Side-chain changes in a minibinder against a YCII-related domain-containing protein

The target was a YCII-related domain-containing protein from Harpellales, possibly a single domain of it.

Target sequence: MIQQNPKYFYFIIHESTDPIHVARKPSVVDEHVAYLKTIKAESYLQSAAVIKNKDGDYIGAILLCRADSEHHAKSLIENDPFVKDGIWDINTLKVHEVLIMHI

Starting binder sequence: MDQELAQTVAEIAYDNNKDYIKDKKDGKKFKEQLKRPLTIEDLKFILKIVKKVKKYLKNKKGYKIHHVKRGNRVVIKLLEKLIQ

Co-folded model of the target and the binder:
Amino acid sequence: MIQQNPKYFYFIIHESTDPIHVARKPSVVDEHVAYLKTIKAESYLQSAAVIKNKDGDYIGAILLCRADSEHHAKSLIENDPFVKDGIWDINTLKVHEVLIMHI
Amino acid sequence: MDQELAQTVAEIAYDNNKDYIKDKKDGKKFKEQLKRPLTIEDLKFILKIVKKVKKYLKNKKGYKIHHVKRGNRVVIKLLEKLIQ
Repeated sequence: MIQQNPKYFYFIIHESTDPIHVARKPSVVDEHVAYLKTIKAESYLQSAAVIKNKDGDYIGAILLCRADSEHHAKSLIENDPFVKDGIWDINTLKVHEVLIMHI
Repeated sequence: MDQELAQTVAEIAYDNNKDYIKDKKDGKKFKEQLKRPLTIEDLKFILKIVKKVKKYLKNKKGYKIHHVKRGNRVVIKLLEKLIQ
């Protein structure tokens, strides 16, 4: 199999502010964490951070992913249970291809 | 009272809190209430249970517990609106 050069993408996504989605989030957390562990084990997820507001509420995430293309990277995020169940608002997704600085 | 919203909120409240309801009788009663249309008295009971769980979790930590705490604040507000 011919390996492609790895590419890296930063994703920024925010949680839905719909009260029903906010309330439902706890029931999806275990499935979300299991998914992240799966894509981490597959060497796609490199880093994940939680965005906090002033009150300490978790309101979004920043993810660094290794993928073959932007399309592949977007599909990884779109398959997350939080996106599927509306916990993360896909309309807030921002994507940037990045080069990793080794400093 | 908006029965569809009440049912949705009550089911969410149960799913989020069922593992933290210490009184087994309360948990059974809560589960049975979901099987039929909810009354205002059912919502008042559910609100009391969610508030008990909120107090129990006040000093607990963890990623999931953080989200349960946030979800419970929203559930309480929704239940209070439905009861009015």

All structures and binding outcomes described here were predicted from modeled complexes, and none was measured.

In the first round, the binder was given V74S and was predicted to bind the target better. V74, in the binder's fourth helix, had rested against target P19, V22 and A23. Serine kept the contacts with V22 and A23 and formed a hydrogen bond to the backbone of P19, suggesting that a small hydroxyl-bearing side chain could exploit this backbone. The mutation was carried forward.

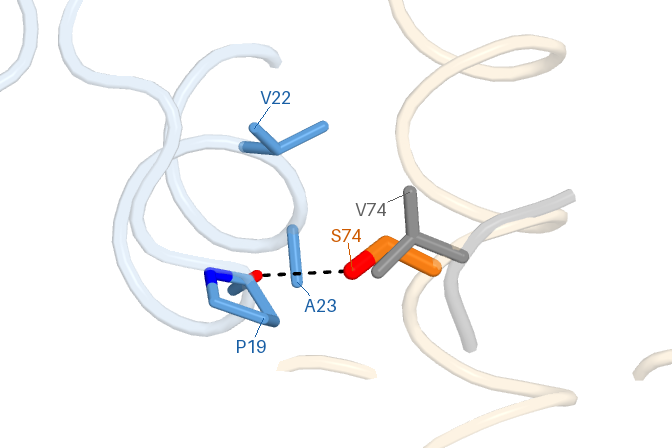
V74S beside target P19, V22 and A23, with the old side chain in gray, the new one in orange and target residues in blue. The close-ups each come from a single predicted structure, whose polar contacts are dashed; some don't hold up in repeat predictions, and the text doesn't count them.

Relative to the best design so far, L5V with S74P greatly weakened the predicted association. L5, in the first helix, had touched target I20, and S74 had bonded to P19, but the mutant could not be placed reliably on the target. Proline lacks a hydroxyl and tends to disrupt helices, a plausible cause, although L5V was not tested separately.

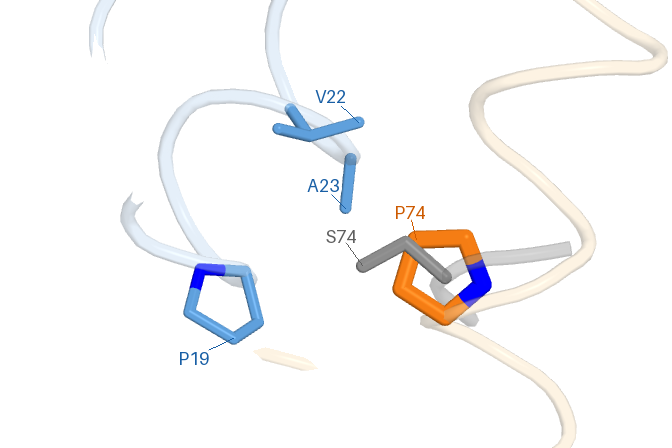
S74P beside target P19, V22 and A23.

In round three, H66Q left the modeled binder about as sticky toward the target as before. The histidine, in the fourth helix, had leaned on target Y58, which glutamine only grazed. That contact seemed to contribute little, and H66 was retained.

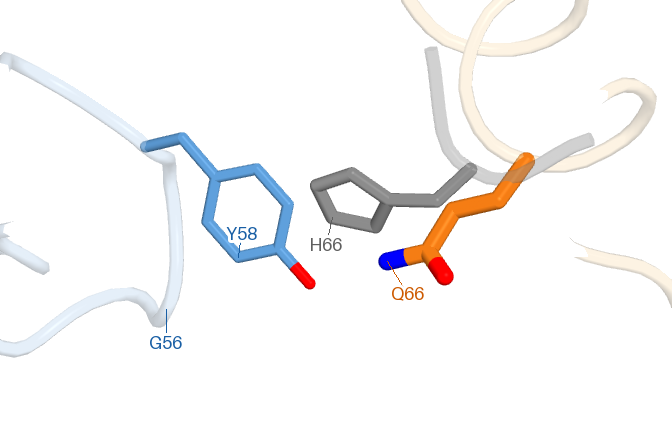
H66Q beside target G56 and Y58.

When the binder carried Y63E and V75L, both in the fourth helix, its predicted affinity fell. Y63 had lain against target V29, whereas glutamate found no stable partner. L75 reached target A23 more fully than valine had, but S74 lost its hydrogen bond. Replacing an aromatic ring with a charge beside a nonpolar residue may have cost more than leucine supplied.

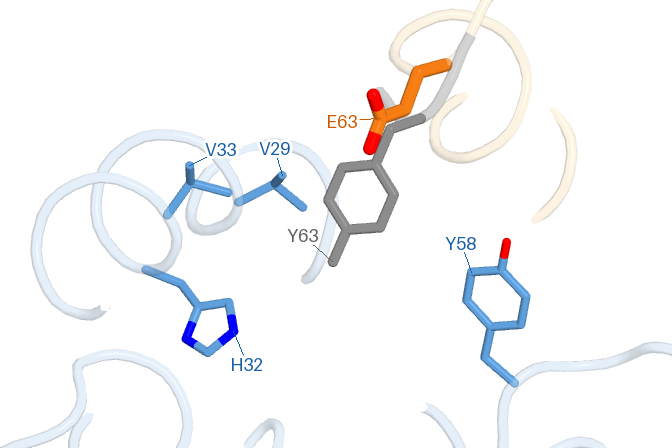
Y63E beside target V29, H32, V33 and Y58.

The binder with I12W and R73E was predicted to fall far short of the best design so far. Binder I12 had sat against target A23 and R24, and R73 had formed a salt bridge with target D57. The mutant had no dependable bound arrangement. Crowding by tryptophan, repulsion between glutamate and D57, or both could have been responsible.

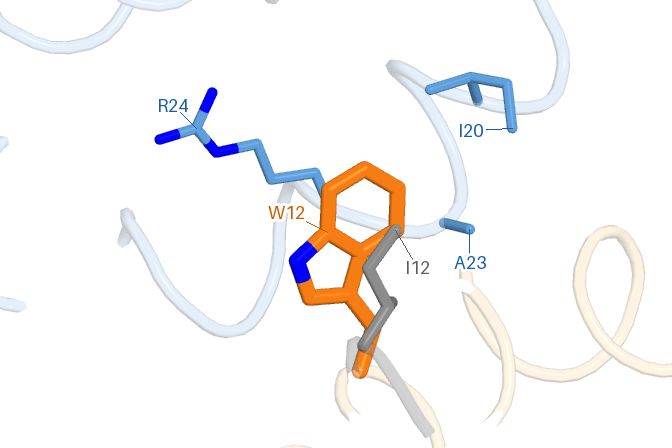
I12W beside target I20, A23 and R24.

Where T8E and H67A were made together, computed affinity climbed sharply. T8, in the first helix, had only brushed target I20 and R24, while glutamate lay against both and formed a salt bridge with R24. In the fourth helix, H67 had contacted target P26, V29 and Y58, whereas alanine sat against K25 and P26. Binder Y63 also reached target H32. The new charge pair and a closer fit may each have helped, and both mutations were kept.

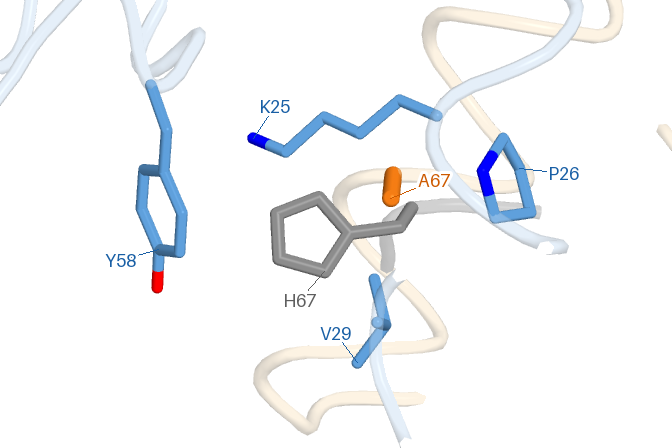
H67A beside target K25, P26, V29 and Y58.

Given K64L and H66I in round seven, the binder was expected to bind much as before. Leucine gave up the salt bridge between K64 and target D30, but kept the contact with V29 and added P26. Isoleucine, like histidine, touched target Y58. Nonpolar contact may have offset the lost charge pair, and neither mutation was adopted.

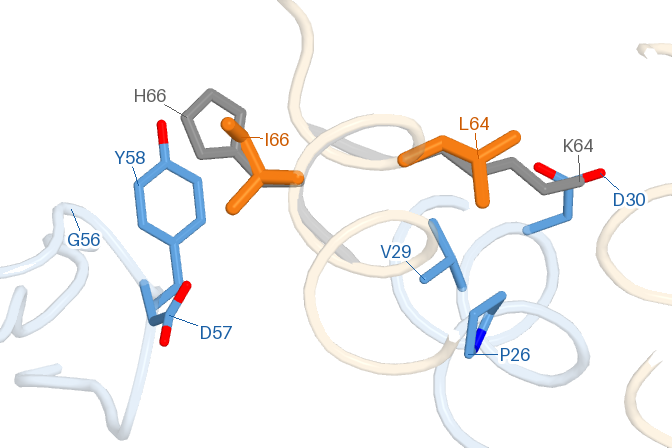
K64L and H66I beside target P26, V29, D30, G56, D57 and Y58.

Compared with the best design so far, A67L markedly weakened the modeled association. Leucine kept alanine's contacts with target K25 and P26 and extended to V29. However, binder Y63 came away from target H32 and V33, and E8 no longer lay against R24. Despite some new contacts elsewhere, the larger side chain appeared to push the binder out of its preferred position.

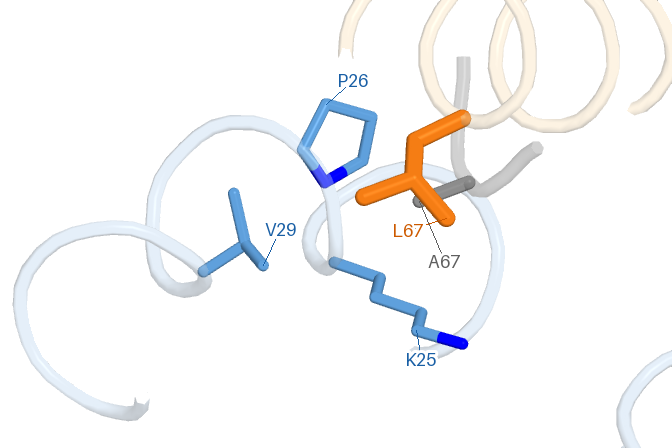
A67L beside target K25, P26 and V29.

In round nine, L78W rendered the binder far less sticky in the prediction. L78, late in the fourth helix, had touched target P19, and tryptophan spread onto I20 and A23 as well. Neighboring S74 lost its hydrogen bond to P19 and its contact with V22. The bulky ring probably gained its extra reach at the expense of the surrounding fit.

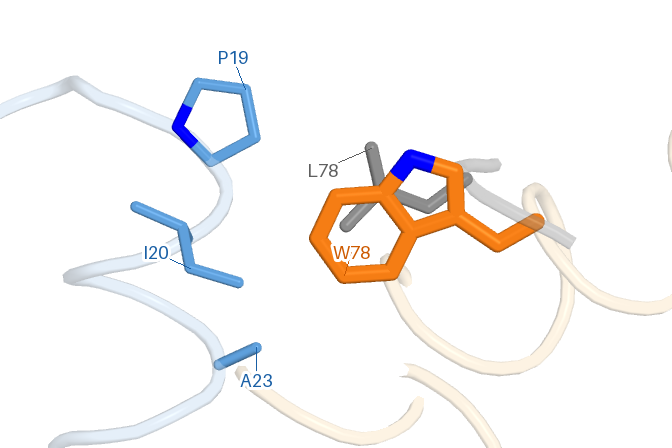
L78W beside target P19, I20 and A23.

When the binder carried E8L and V68A, its expected affinity dropped steeply. Leucine still touched target I20, but the contact and salt bridge with R24 disappeared. In the fourth helix, alanine scarcely reached target P26, which V68 had rested on. Either the lost charge pair or the reduced nonpolar contact could have mattered, and the two were not separated.

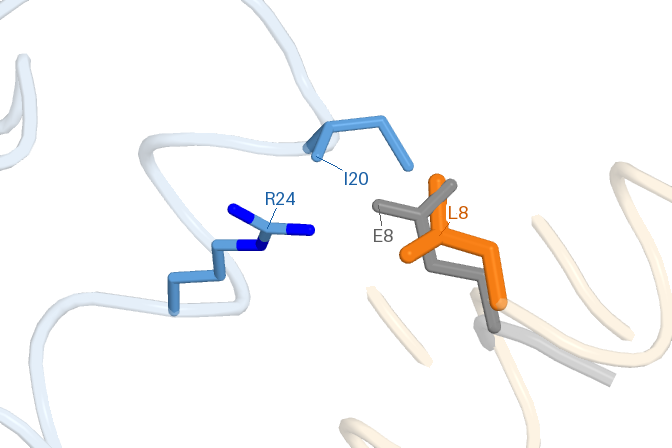
E8L beside target I20 and R24.

The binder with L78V underperformed the best design so far in the prediction. Valine still met target P19, but S74 lost its hydrogen bond there, and A67 shifted from target P26 toward V29. Since tryptophan had also fared poorly, leucine's intermediate size seemed to suit the position. Valine's lower preference for helices may also have contributed.

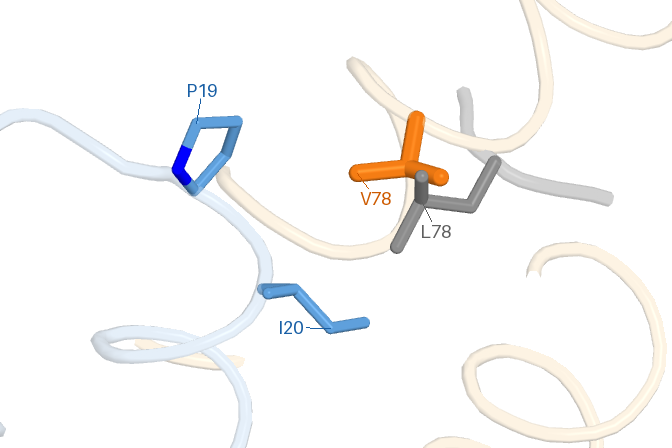
L78V beside target P19 and I20.

Where G71A and S74V were combined, predicted affinity rose. G71, in the fourth helix, had hardly reached target V22 and A23, whereas alanine settled against A23 and P26. The restored valine traded serine's hydrogen bond for nonpolar contact with target P19 and still touched V22. Alanine may have filled a small gap and steadied the helix, but it was not tested alone. Given the first round, the preference at position 74 may have depended on its surroundings. Both mutations were carried forward.

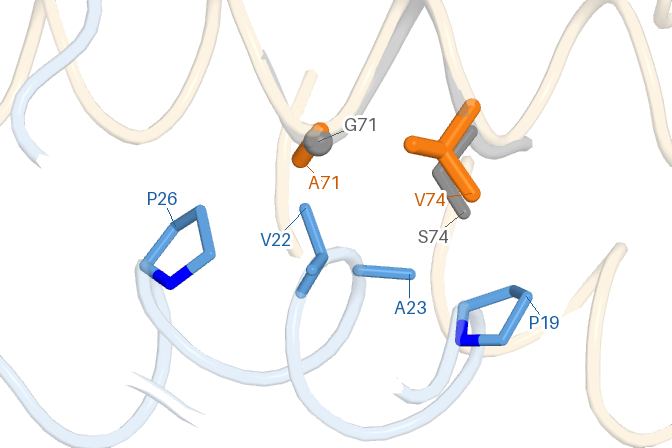
S74V and G71A beside target P19, V22, A23 and P26.

Given Y63D and H66L in round thirteen, the binder was predicted to bind worse. Y63 had by then spanned target V29, H32, V33 and Y58, while aspartate offered only a hydrogen bond to Y58. Leucine preserved the contact of position 66 with Y58, and binder K64 lost touch with V29. As with Y63E, the result was consistent with this largely nonpolar patch preferring a ring to an acid.

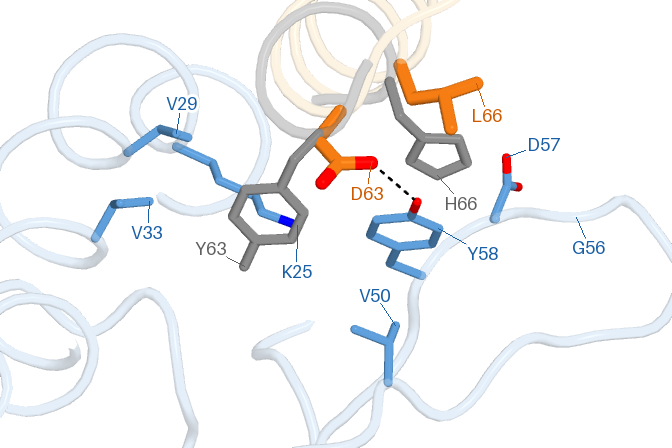
Y63D and H66L beside target K25, V29, V33, V50, G56, D57 and Y58.

Relative to the best design so far, H66N with A67F severely weakened the computed association. Asparagine did not maintain histidine's contact with target Y58. Phenylalanine reached beyond K25 and P26 to V29 and Y58, while binder Y63 lost H32 and K64 lost V29. The resemblance to A67L suggested crowding at position 67, although a contribution from H66N could not be excluded.

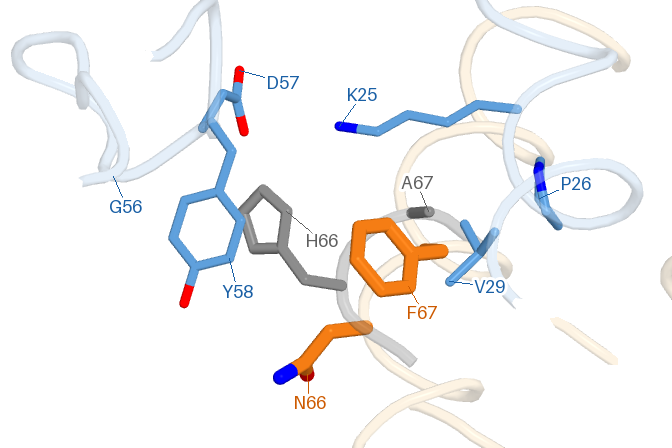
A67F and H66N beside target K25, P26, V29, G56, D57 and Y58.

In round fifteen, H66K with V68I made the modeled binder neither appreciably more nor less sticky. Lysine kept the contact with target Y58 and added a hydrogen bond to the backbone of G56, while isoleucine met P26 as valine had. Binder Y63 lost its contact with H32, which may have canceled any gain. The pair was not adopted.

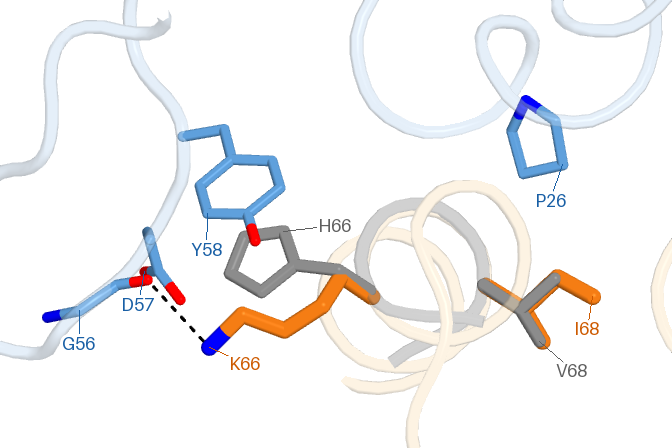
H66K and V68I beside target P26, G56, D57 and Y58.

When the binder carried L5M and I12L, its predicted affinity held roughly steady. Methionine lay against target I20, which L5 now only skimmed, and leucine reproduced the contacts of I12 with A23 and R24, although E8 sat less closely against R24. These first-helix positions appeared to tolerate similarly sized nonpolar side chains, and the original residues stayed.

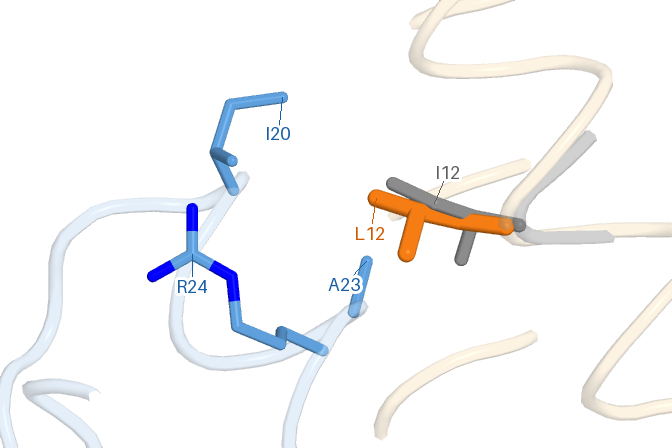
I12L beside target I20, A23 and R24.

The binder with V9A and A71V was predicted to perform far below the best design so far, and no reliable complex emerged. V9, in the first helix, had made only glancing contact with target I20, while A71 had fitted against A23 and P26. Branched valine may have been too large for that space, though V9A could also have disturbed the binder's own fold.

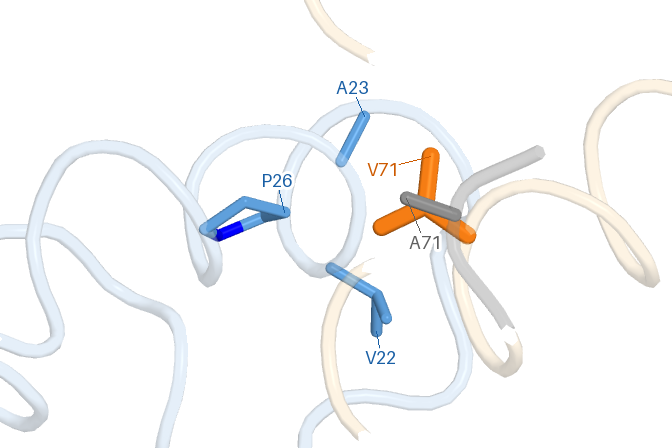
A71V beside target V22, A23 and P26.

The best design overall came from round twelve. It differed from the start by T8E, H67A and G71A, position 74 having returned to valine, and was predicted to bind far better, with a confidently modeled interface.

Final binder sequence: MDQELAQEVAEIAYDNNKDYIKDKKDGKKFKEQLKRPLTIEDLKFILKIVKKVKKYLKNKKGYKIHAVKRANRVVIKLLEKLIQ

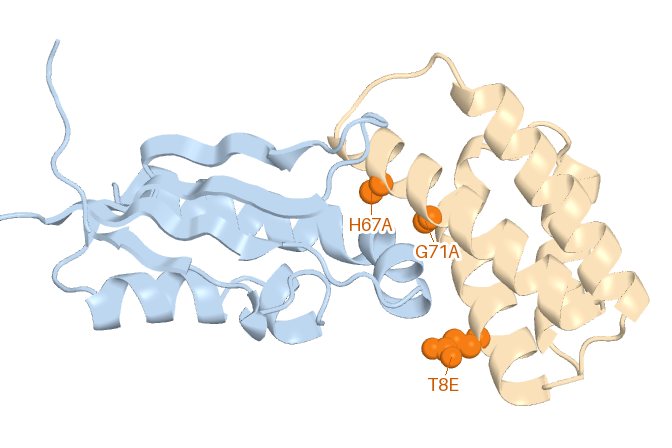
The final complex, with the target in pale blue, the binder in pale orange and side chains that differ from the start as orange spheres.

Taken together, the predictions favored a binder whose fourth helix lay closely along the target surface from P19 to V33. They favored alanine at binder positions 67 and 71, facing target A23, K25 and P26, together with leucine at 78 against P19 and tyrosine at 63 across V29, H32, V33 and Y58. Medium-sized nonpolar side chains suited position 12, against A23 and R24, and position 68, against P26. Position 74 accepted serine or valine, and position 66 tolerated varied chemistry.

The favored design also paired opposite charges, with binder E8 meeting target R24, R70 meeting E15, R73 meeting D57 and K64 meeting D30, although the last seemed replaceable. Binder N16 bonded to the backbone of target A23. The clearest changes to avoid were leucine at 67 and tryptophan or valine at 78. With less certainty, because the mutations came in pairs, the predictions also disfavored bulk at 12, 67 and 71, acids at 63 and 73, proline at 74, and loss of the glutamate at 8 alongside a smaller residue at 68.